The binder, a nanobody, covered a surface of strands and flanking loops on an FHA domain-containing protein from an endosymbiont of Galathealinum brachiosum. This surface mixes hydrophobic side chains with polar and acidic ones. All structures, gains, losses and neutral results described here were computed rather than measured.

Target sequence: MIKVSGSSMARIIQSENGQLTRQYFLKENHVSIGRSTTNLIQLDDTVISSNHAEIFIERDHHGNDIYFLMDLNSKNGSFINKDKVSCKQLKHKDRIRFGHQTFTFIDDKEYLKQNNNEKISQ

Starting nanobody: QVQLVESGGGLVQAGGSLRLSCAASGSISSINYMGWYRQAPGKQRELVATIYSGGSTRYADSVKGRFTISRDNAKNTVYLQMNSLKPEDTAVYYCRHVNIGPGSSDDYWGQGTQVTVSS

Backbone model:
Amino acid sequence: MIKVSGSSMARIIQSENGQLTRQYFLKENHVSIGRSTTNLIQLDDTVISSNHAEIFIERDHHGNDIYFLMDLNSKNGSFINKDKVSCKQLKHKDRIRFGHQTFTFIDDKEYLKQNNNEKISQ
Amino acid sequence: QVQLVESGGGLVQAGGSLRLSCAASGSISSINYMGWYRQAPGKQRELVATIYSGGSTRYADSVKGRFTISRDNAKNTVYLQMNSLKPEDTAVYYCRHVNIGPGSSDDYWGQGTQVTVSS
Repeated sequence: MIKVSGSSMARIIQSENGQLTRQYFLKENHVSIGRSTTNLIQLDDTVISSNHAEIFIERDHHGNDIYFLMDLNSKNGSFINKDKVSCKQLKHKDRIRFGHQTFTFIDDKEYLKQNNNEKISQ
Repeated sequence: QVQLVESGGGLVQAGGSLRLSCAASGSISSINYMGWYRQAPGKQRELVATIYSGGSTRYADSVKGRFTISRDNAKNTVYLQMNSLKPEDTAVYYCRHVNIGPGSSDDYWGQGTQVTVSS
């Protein structure tokens, strides 16, 4: 019997000139981000704190995975769409910044939906 | 609203131990984070340890193996057991509480408690 996964997955990505340069899948319930080697996402940038931020997964009332970004009181802050945040839910295509590093949050469920819509509209 | 009451700070000799407590009261969500941060004179406030309502923990590298964070969910209280204290652990220690809700969060900080580690 073939199992069909209904679980959505999410990732944060970096692109340069339209080309994907880095990608981190958010598979753990708690994904640590920072300069220290003990982070799941280690970022080698001097303006990023050793323990800078964490992305974690919760469930909404309908059982869907929802993602939060929590700043761990970093020296230079964590930002979503230019706004400094303490803890905030991530939405598909949100721009995340830590120091000089910028990522886009991709909800794979919404990514597939939007790709289909773009294909139809063309 | 959440109120935080910190206790347990004080003066201790290097190599000694202290236990900090932070009791949260008010509108506590079932999904929450609690944690300890510290600020030494002339430095930025930094993470010490966090604990999720489900029990998972995270520690700063500088305290790993010496400090232990724990929580009593029935009392909505987080503890920081600090062992093998060093003069560089001298700081004001702040409790943090984050309520997590659908699409939102609320962040609360304590007033701080002084820890002084002498040689």

Residues are numbered sequentially along each chain, without an antibody numbering scheme. Every mutation was in the nanobody, and each candidate was built on and compared with the template, the best design up to that point.

## Candidate 1

Y59L changed a CDR2 residue without steady target contact. In CDR3, R96Y replaced an arginine hydrogen-bonded to target S86 and the D71 backbone, and I100M an isoleucine packed against target F56, F68 and C87. The candidate ranked far lower. No reliable binding mode emerged, and no mutation could be singled out.

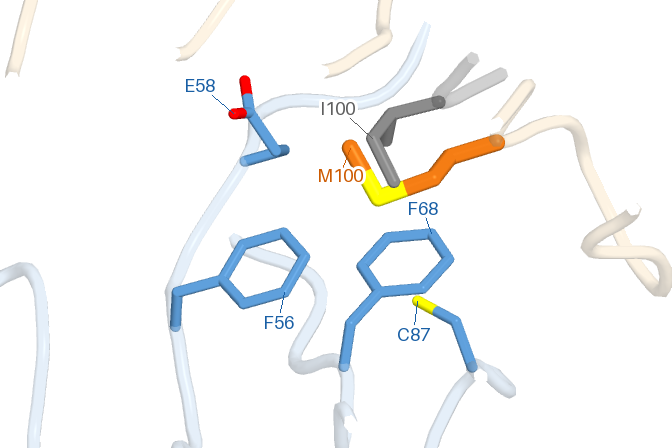
I100M near target F56, F68 and C87, with the old side chain gray, the new one orange and target residues blue. Dashes in these pictures mark polar contacts in a single prediction; only those that persist from model to model count as bonds in the text.

## Candidate 2

Y33F removed the hydroxyl from a CDR1 tyrosine lying against target M70, while R96E reversed the charge of the residue bonded to target D71 and S86. The pair was predicted to be severely damaging, and the nanobody's placement became uncertain. Glutamate cannot donate arginine's hydrogen bonds, a plausible cause.

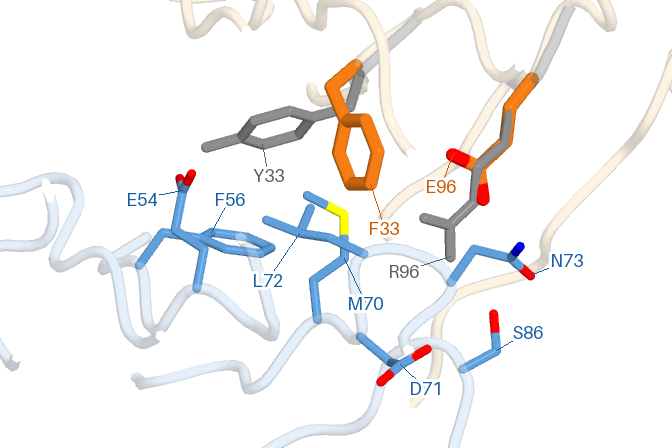
Y33F and R96E overlaid on the template's pose, near target M70, D71 and S86.

## Candidate 3

I31L in CDR1 and I100L exchanged isoleucines for leucines at contacts with target E58 and with target F56, F68 and C87, respectively. This candidate came out ahead in the prediction and became the template. L31 kept E58, L100 kept the phenylalanines but lost C87, and nanobody R58 left target S32. These contacts did not explain the gain.

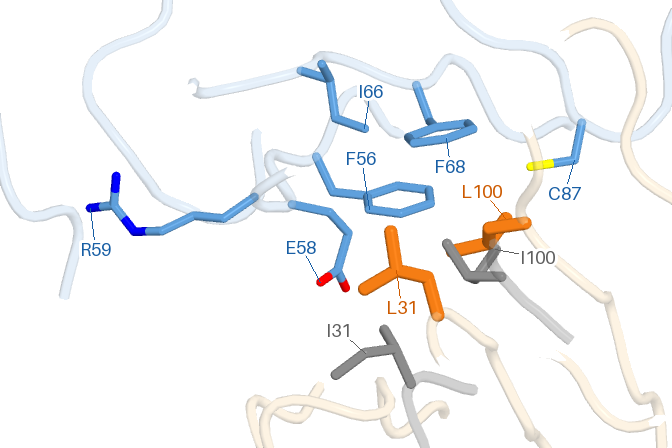
I31L and I100L near target F56, E58, F68 and C87.

## Candidate 4

S56L replaced a CDR2 serine that touched and hydrogen-bonded to target H30. R96K altered the arginine, which now lay against target M70 and bonded to the D71 and S86 backbones. The candidate underperformed badly in silico, with no dependable pose. Lysine's charge may not substitute for arginine's branched hydrogen-bonding group, although S56L could also have contributed.

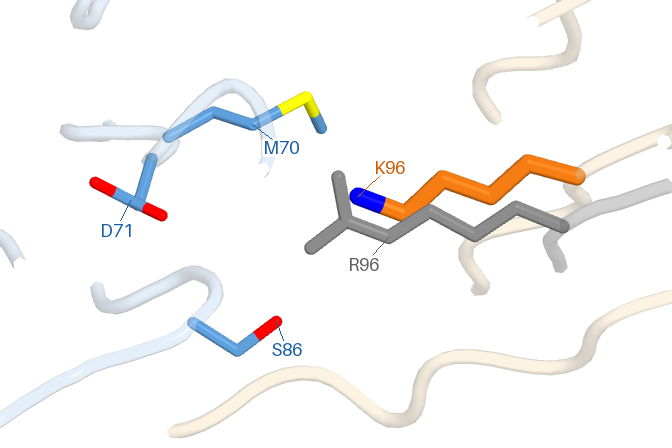
R96K near target M70, D71 and S86.

## Candidate 5

R96E alone changed the arginine contacting target M70, D71 and S86. It was predicted to diminish binding sharply, leaving no trustworthy pose. A carboxylate would probably be repelled by the backbone carbonyls that accepted arginine's hydrogen bonds.

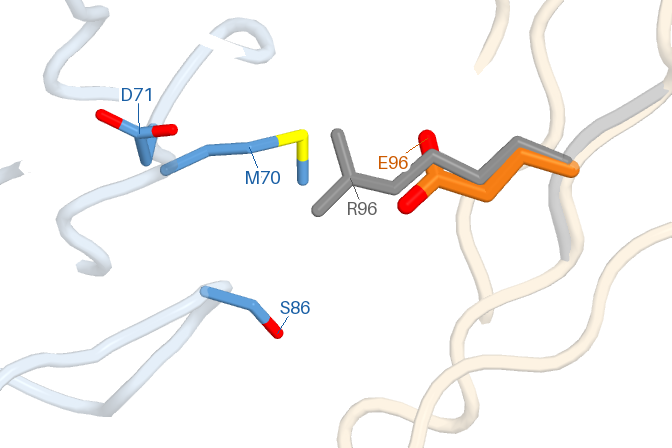
R96E overlaid on the template's pose, near target M70, D71 and S86.

## Candidate 6

L31Q, R96N and S105N placed amides at the contact with target E58, at the arginine's site by target D71, and at a CDR3 serine that touched target C87 and bonded to its backbone. The combination fell far behind in the prediction and could not be placed reliably. Asparagine at 96 may have been too short, but its effect was not isolated.

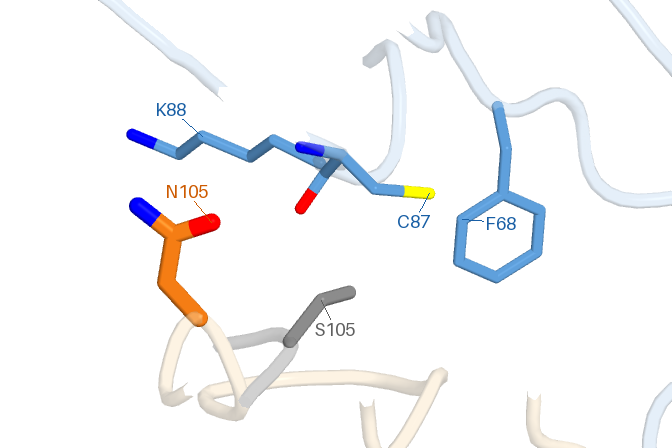
S105N near target F68, C87 and K88.

## Candidate 7

Y33L, Y52V and L100V shrank residues that contacted the target's strands. Y33 had touched target M70, and L100 target F56 and F68; Y52 in CDR2 had packed against target H30 and F56 and hydrogen-bonded to E54. The candidate ranked much lower and lacked a convincing pose. Since R96 was retained, the combined loss of packing and a hydrogen bond was a likely cause.

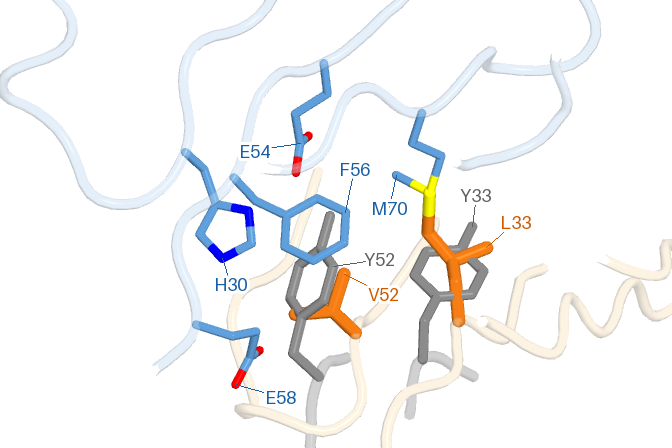
Y52V and Y33L near target H30, E54, F56 and M70.

## Candidate 8

R96G, V98S and S105P altered CDR3 at the arginine bonded to target D71 and S86 and at the valine and serine touching target C87. A steep loss of binding was predicted, and no pose was well supported. Lost side-chain contacts and a loop reshaped by glycine and proline were both possible explanations.

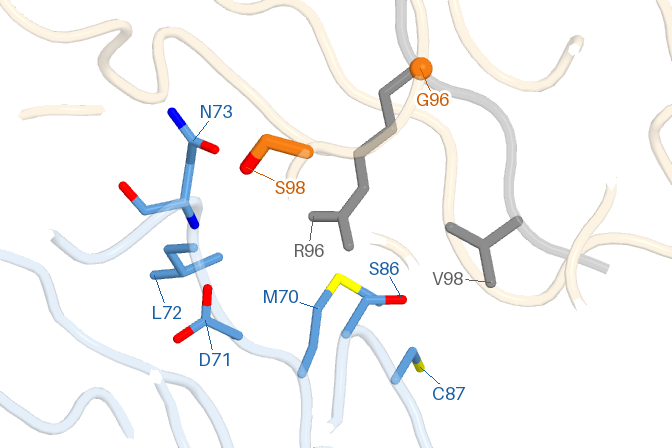
R96G and V98S overlaid on the template's pose, near target D71, S86 and C87.

## Candidate 9

R96G by itself removed the side chain that reached target M70, D71 and S86. It was predicted to be highly damaging, again without a settled pose. Because no opposing charge was introduced, the arginine's own interactions appeared to matter.

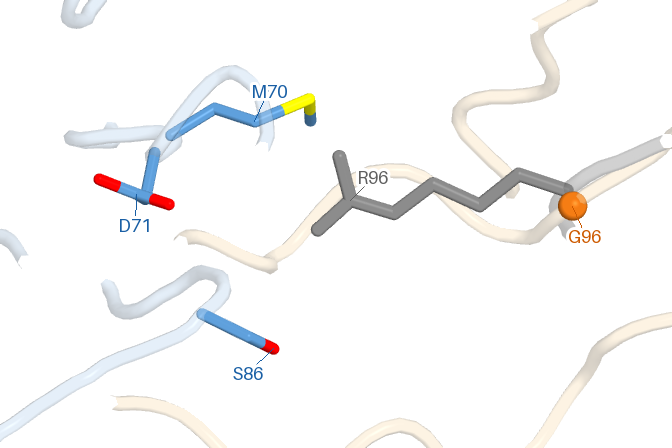
R96G overlaid on the template's pose, near target M70, D71 and S86.

## Candidate 10

S56Y put an aromatic ring in place of the serine hydrogen-bonded to target H30. It was predicted to boost binding greatly and was carried into the template. Y56 packed against H30 without the hydrogen bond, and nanobody Y52 added packing against target E54. Nanobody R58 traded its salt bridge with target E54 for hydrogen bonds to N39 and N51, while L100 lost target F68. A broad ring probably covered the histidine better than serine had, and the neighboring rearrangement may have helped.

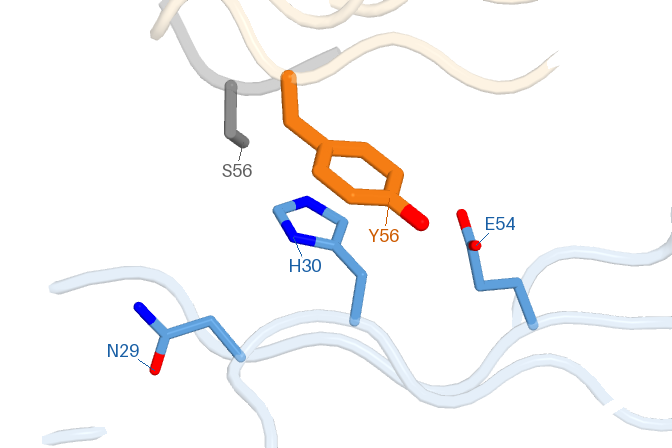
S56Y near target N29, H30 and E54.

## Candidate 11

G101W added bulk at a CDR3 glycine that only grazed target F68. The candidate ranked lower. W101 merely brushed target F68 and Q89, despite small contact gains by nanobody R45 and R96. The ring apparently found little to bury against, and glycine's flexibility may have been missed.

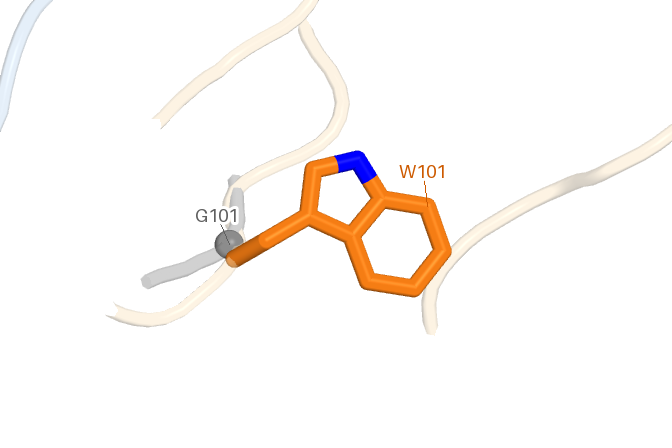
G101W, with no target residue close enough to be drawn.

## Candidate 12

Y52L and R58L replaced CDR2 residues hydrogen-bonded to target E54 and to target N39 and N51, respectively; G101N changed the glycine near target F68. The candidate came out far behind in the prediction. L52 still packed against target H30 and F56, L58 touched S32 and E54, and N101 remained peripheral. The CDR2 hydrogen bonds were gone, as was one from nanobody R45 to target N73, suggesting that packing alone served this polar region poorly.

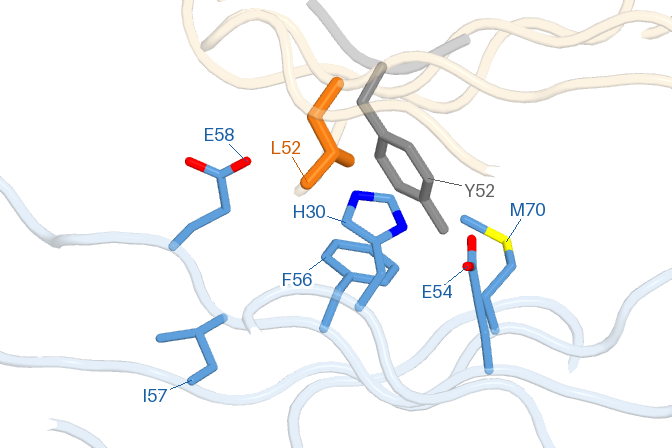
Y52L near target H30, E54 and F56.

## Candidate 13

Y33A, Y52L and R96S shortened the residues contacting target M70, target H30, E54 and F56, and the target D71 backbone, respectively. The result ranked far below the template, and the nanobody adopted a different pose. A33 only skimmed target C87, L52 moved to target E58 and F68, and S96 had no steady partner. Too little probably remained to hold the original orientation.

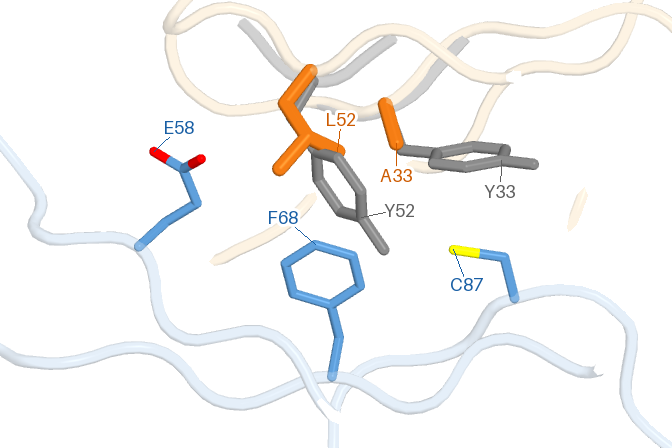
Y52L and Y33A near target E58, F68 and C87, with the old binder overlaid on the new pose.

## Candidate 14

R96L substituted a hydrophobic side chain for the arginine bonded to the target D71 backbone. It underperformed heavily in silico and yielded no reliable pose. Like the glutamate and glycine results, this pointed to a need for a long hydrogen-bond donor.

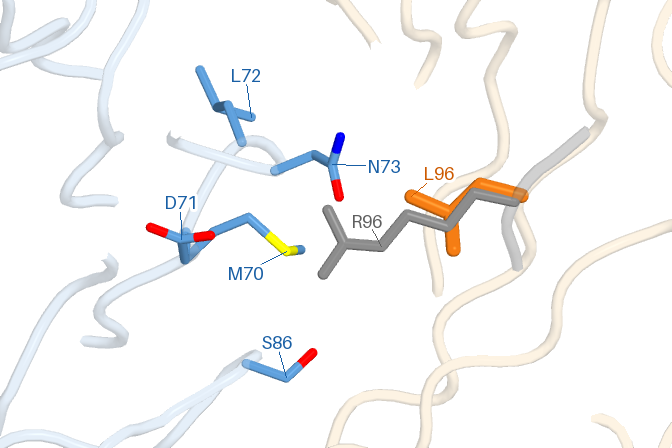
R96L overlaid on the template's pose, near target M70, D71 and S86.

## Candidate 15

S105I and D107L made CDR3 more hydrophobic where serine had touched target C87 and aspartate had hydrogen-bonded to target S86. The pair was predicted to diminish binding. I105 added target F68, but L107 touched S86 without a hydrogen bond. Nanobody Y33 gained bonds to target H30 and E54, while Y52 lost target E54 and R45 lost its bond to target N73. The added packing apparently did not offset the polar losses.

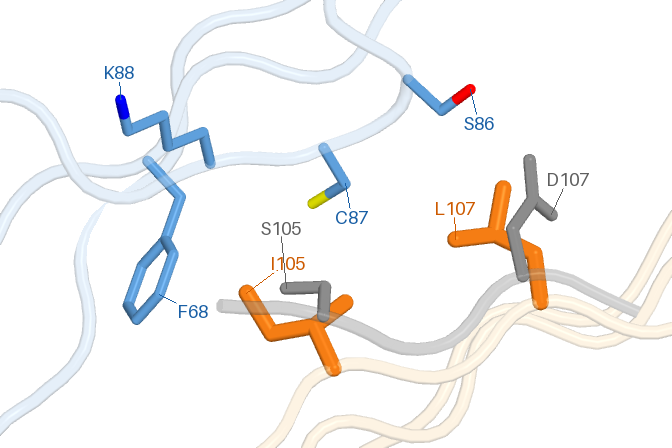
S105I and D107L near target F68, S86 and C87.

## Candidate 16

L31R placed a positive charge where leucine had packed against target E58. The candidate ranked far lower. R31 kept that contact and hydrogen-bonded to the target R59 backbone, but formed no salt bridge. The contacts did not explain so large a drop, although repulsion from R59 was possible.

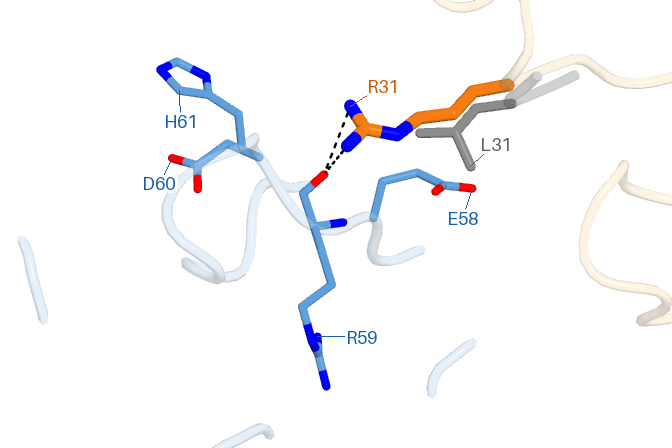
L31R near target E58, R59, D60 and H61.

## Candidate 17

L31I and L100I restored the original isoleucines at contacts with target E58 and F56, while M34R changed a CDR1 residue without steady target contact. The combination was predicted to be advantageous and was retained. I31 kept E58, I100 reached target F56, F68 and M70, and nanobody Y33 added target L72; R34 had no steady partner. Fuller hydrophobic packing may have helped, but an indirect effect of R34 could not be excluded.

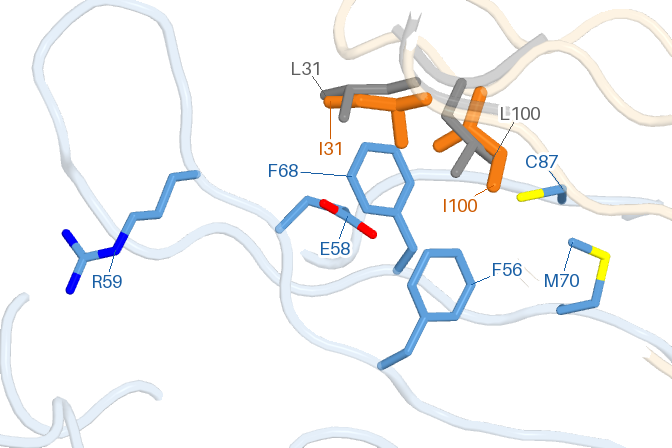
L100I and L31I near target F56, E58, F68 and M70.

## Final design and interface preferences

Candidate 17 was the best design overall. It differed from the start only by M34R and S56Y, ranked far higher, and had a confidently predicted interface.

Final nanobody: QVQLVESGGGLVQAGGSLRLSCAASGSISSINYRGWYRQAPGKQRELVATIYSGGYTRYADSVKGRFTISRDNAKNTVYLQMNSLKPEDTAVYYCRHVNIGPGSSDDYWGQGTQVTVSS

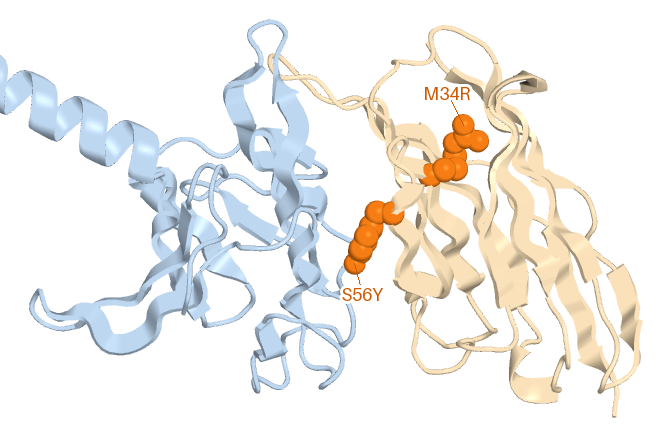
The final complex, with the target pale blue, the binder pale orange and side chains differing from the start as orange spheres.

The predictions most clearly favored arginine at nanobody position 96, bonded to target S86 and the D71 backbone, and tyrosine at 56 against target H30. Every candidate lacking R96 ranked far lower. Nanobody Y33, V98 and I100 supplied hydrophobic packing across target F56, F68, M70, L72 and C87, with isoleucine or leucine workable at 100 and 31. Framework residues Y37, R45 and W109 met target N73.

On evidence from combined mutations, the predictions also favored keeping the hydrogen-bonding side chains of nanobody Y52, R58 and D107, facing target E54, N39 and N51, and S86, respectively. They disfavored trading these for leucine, shrinking both Y33 and Y52, or introducing tryptophan at 101 or arginine at 31.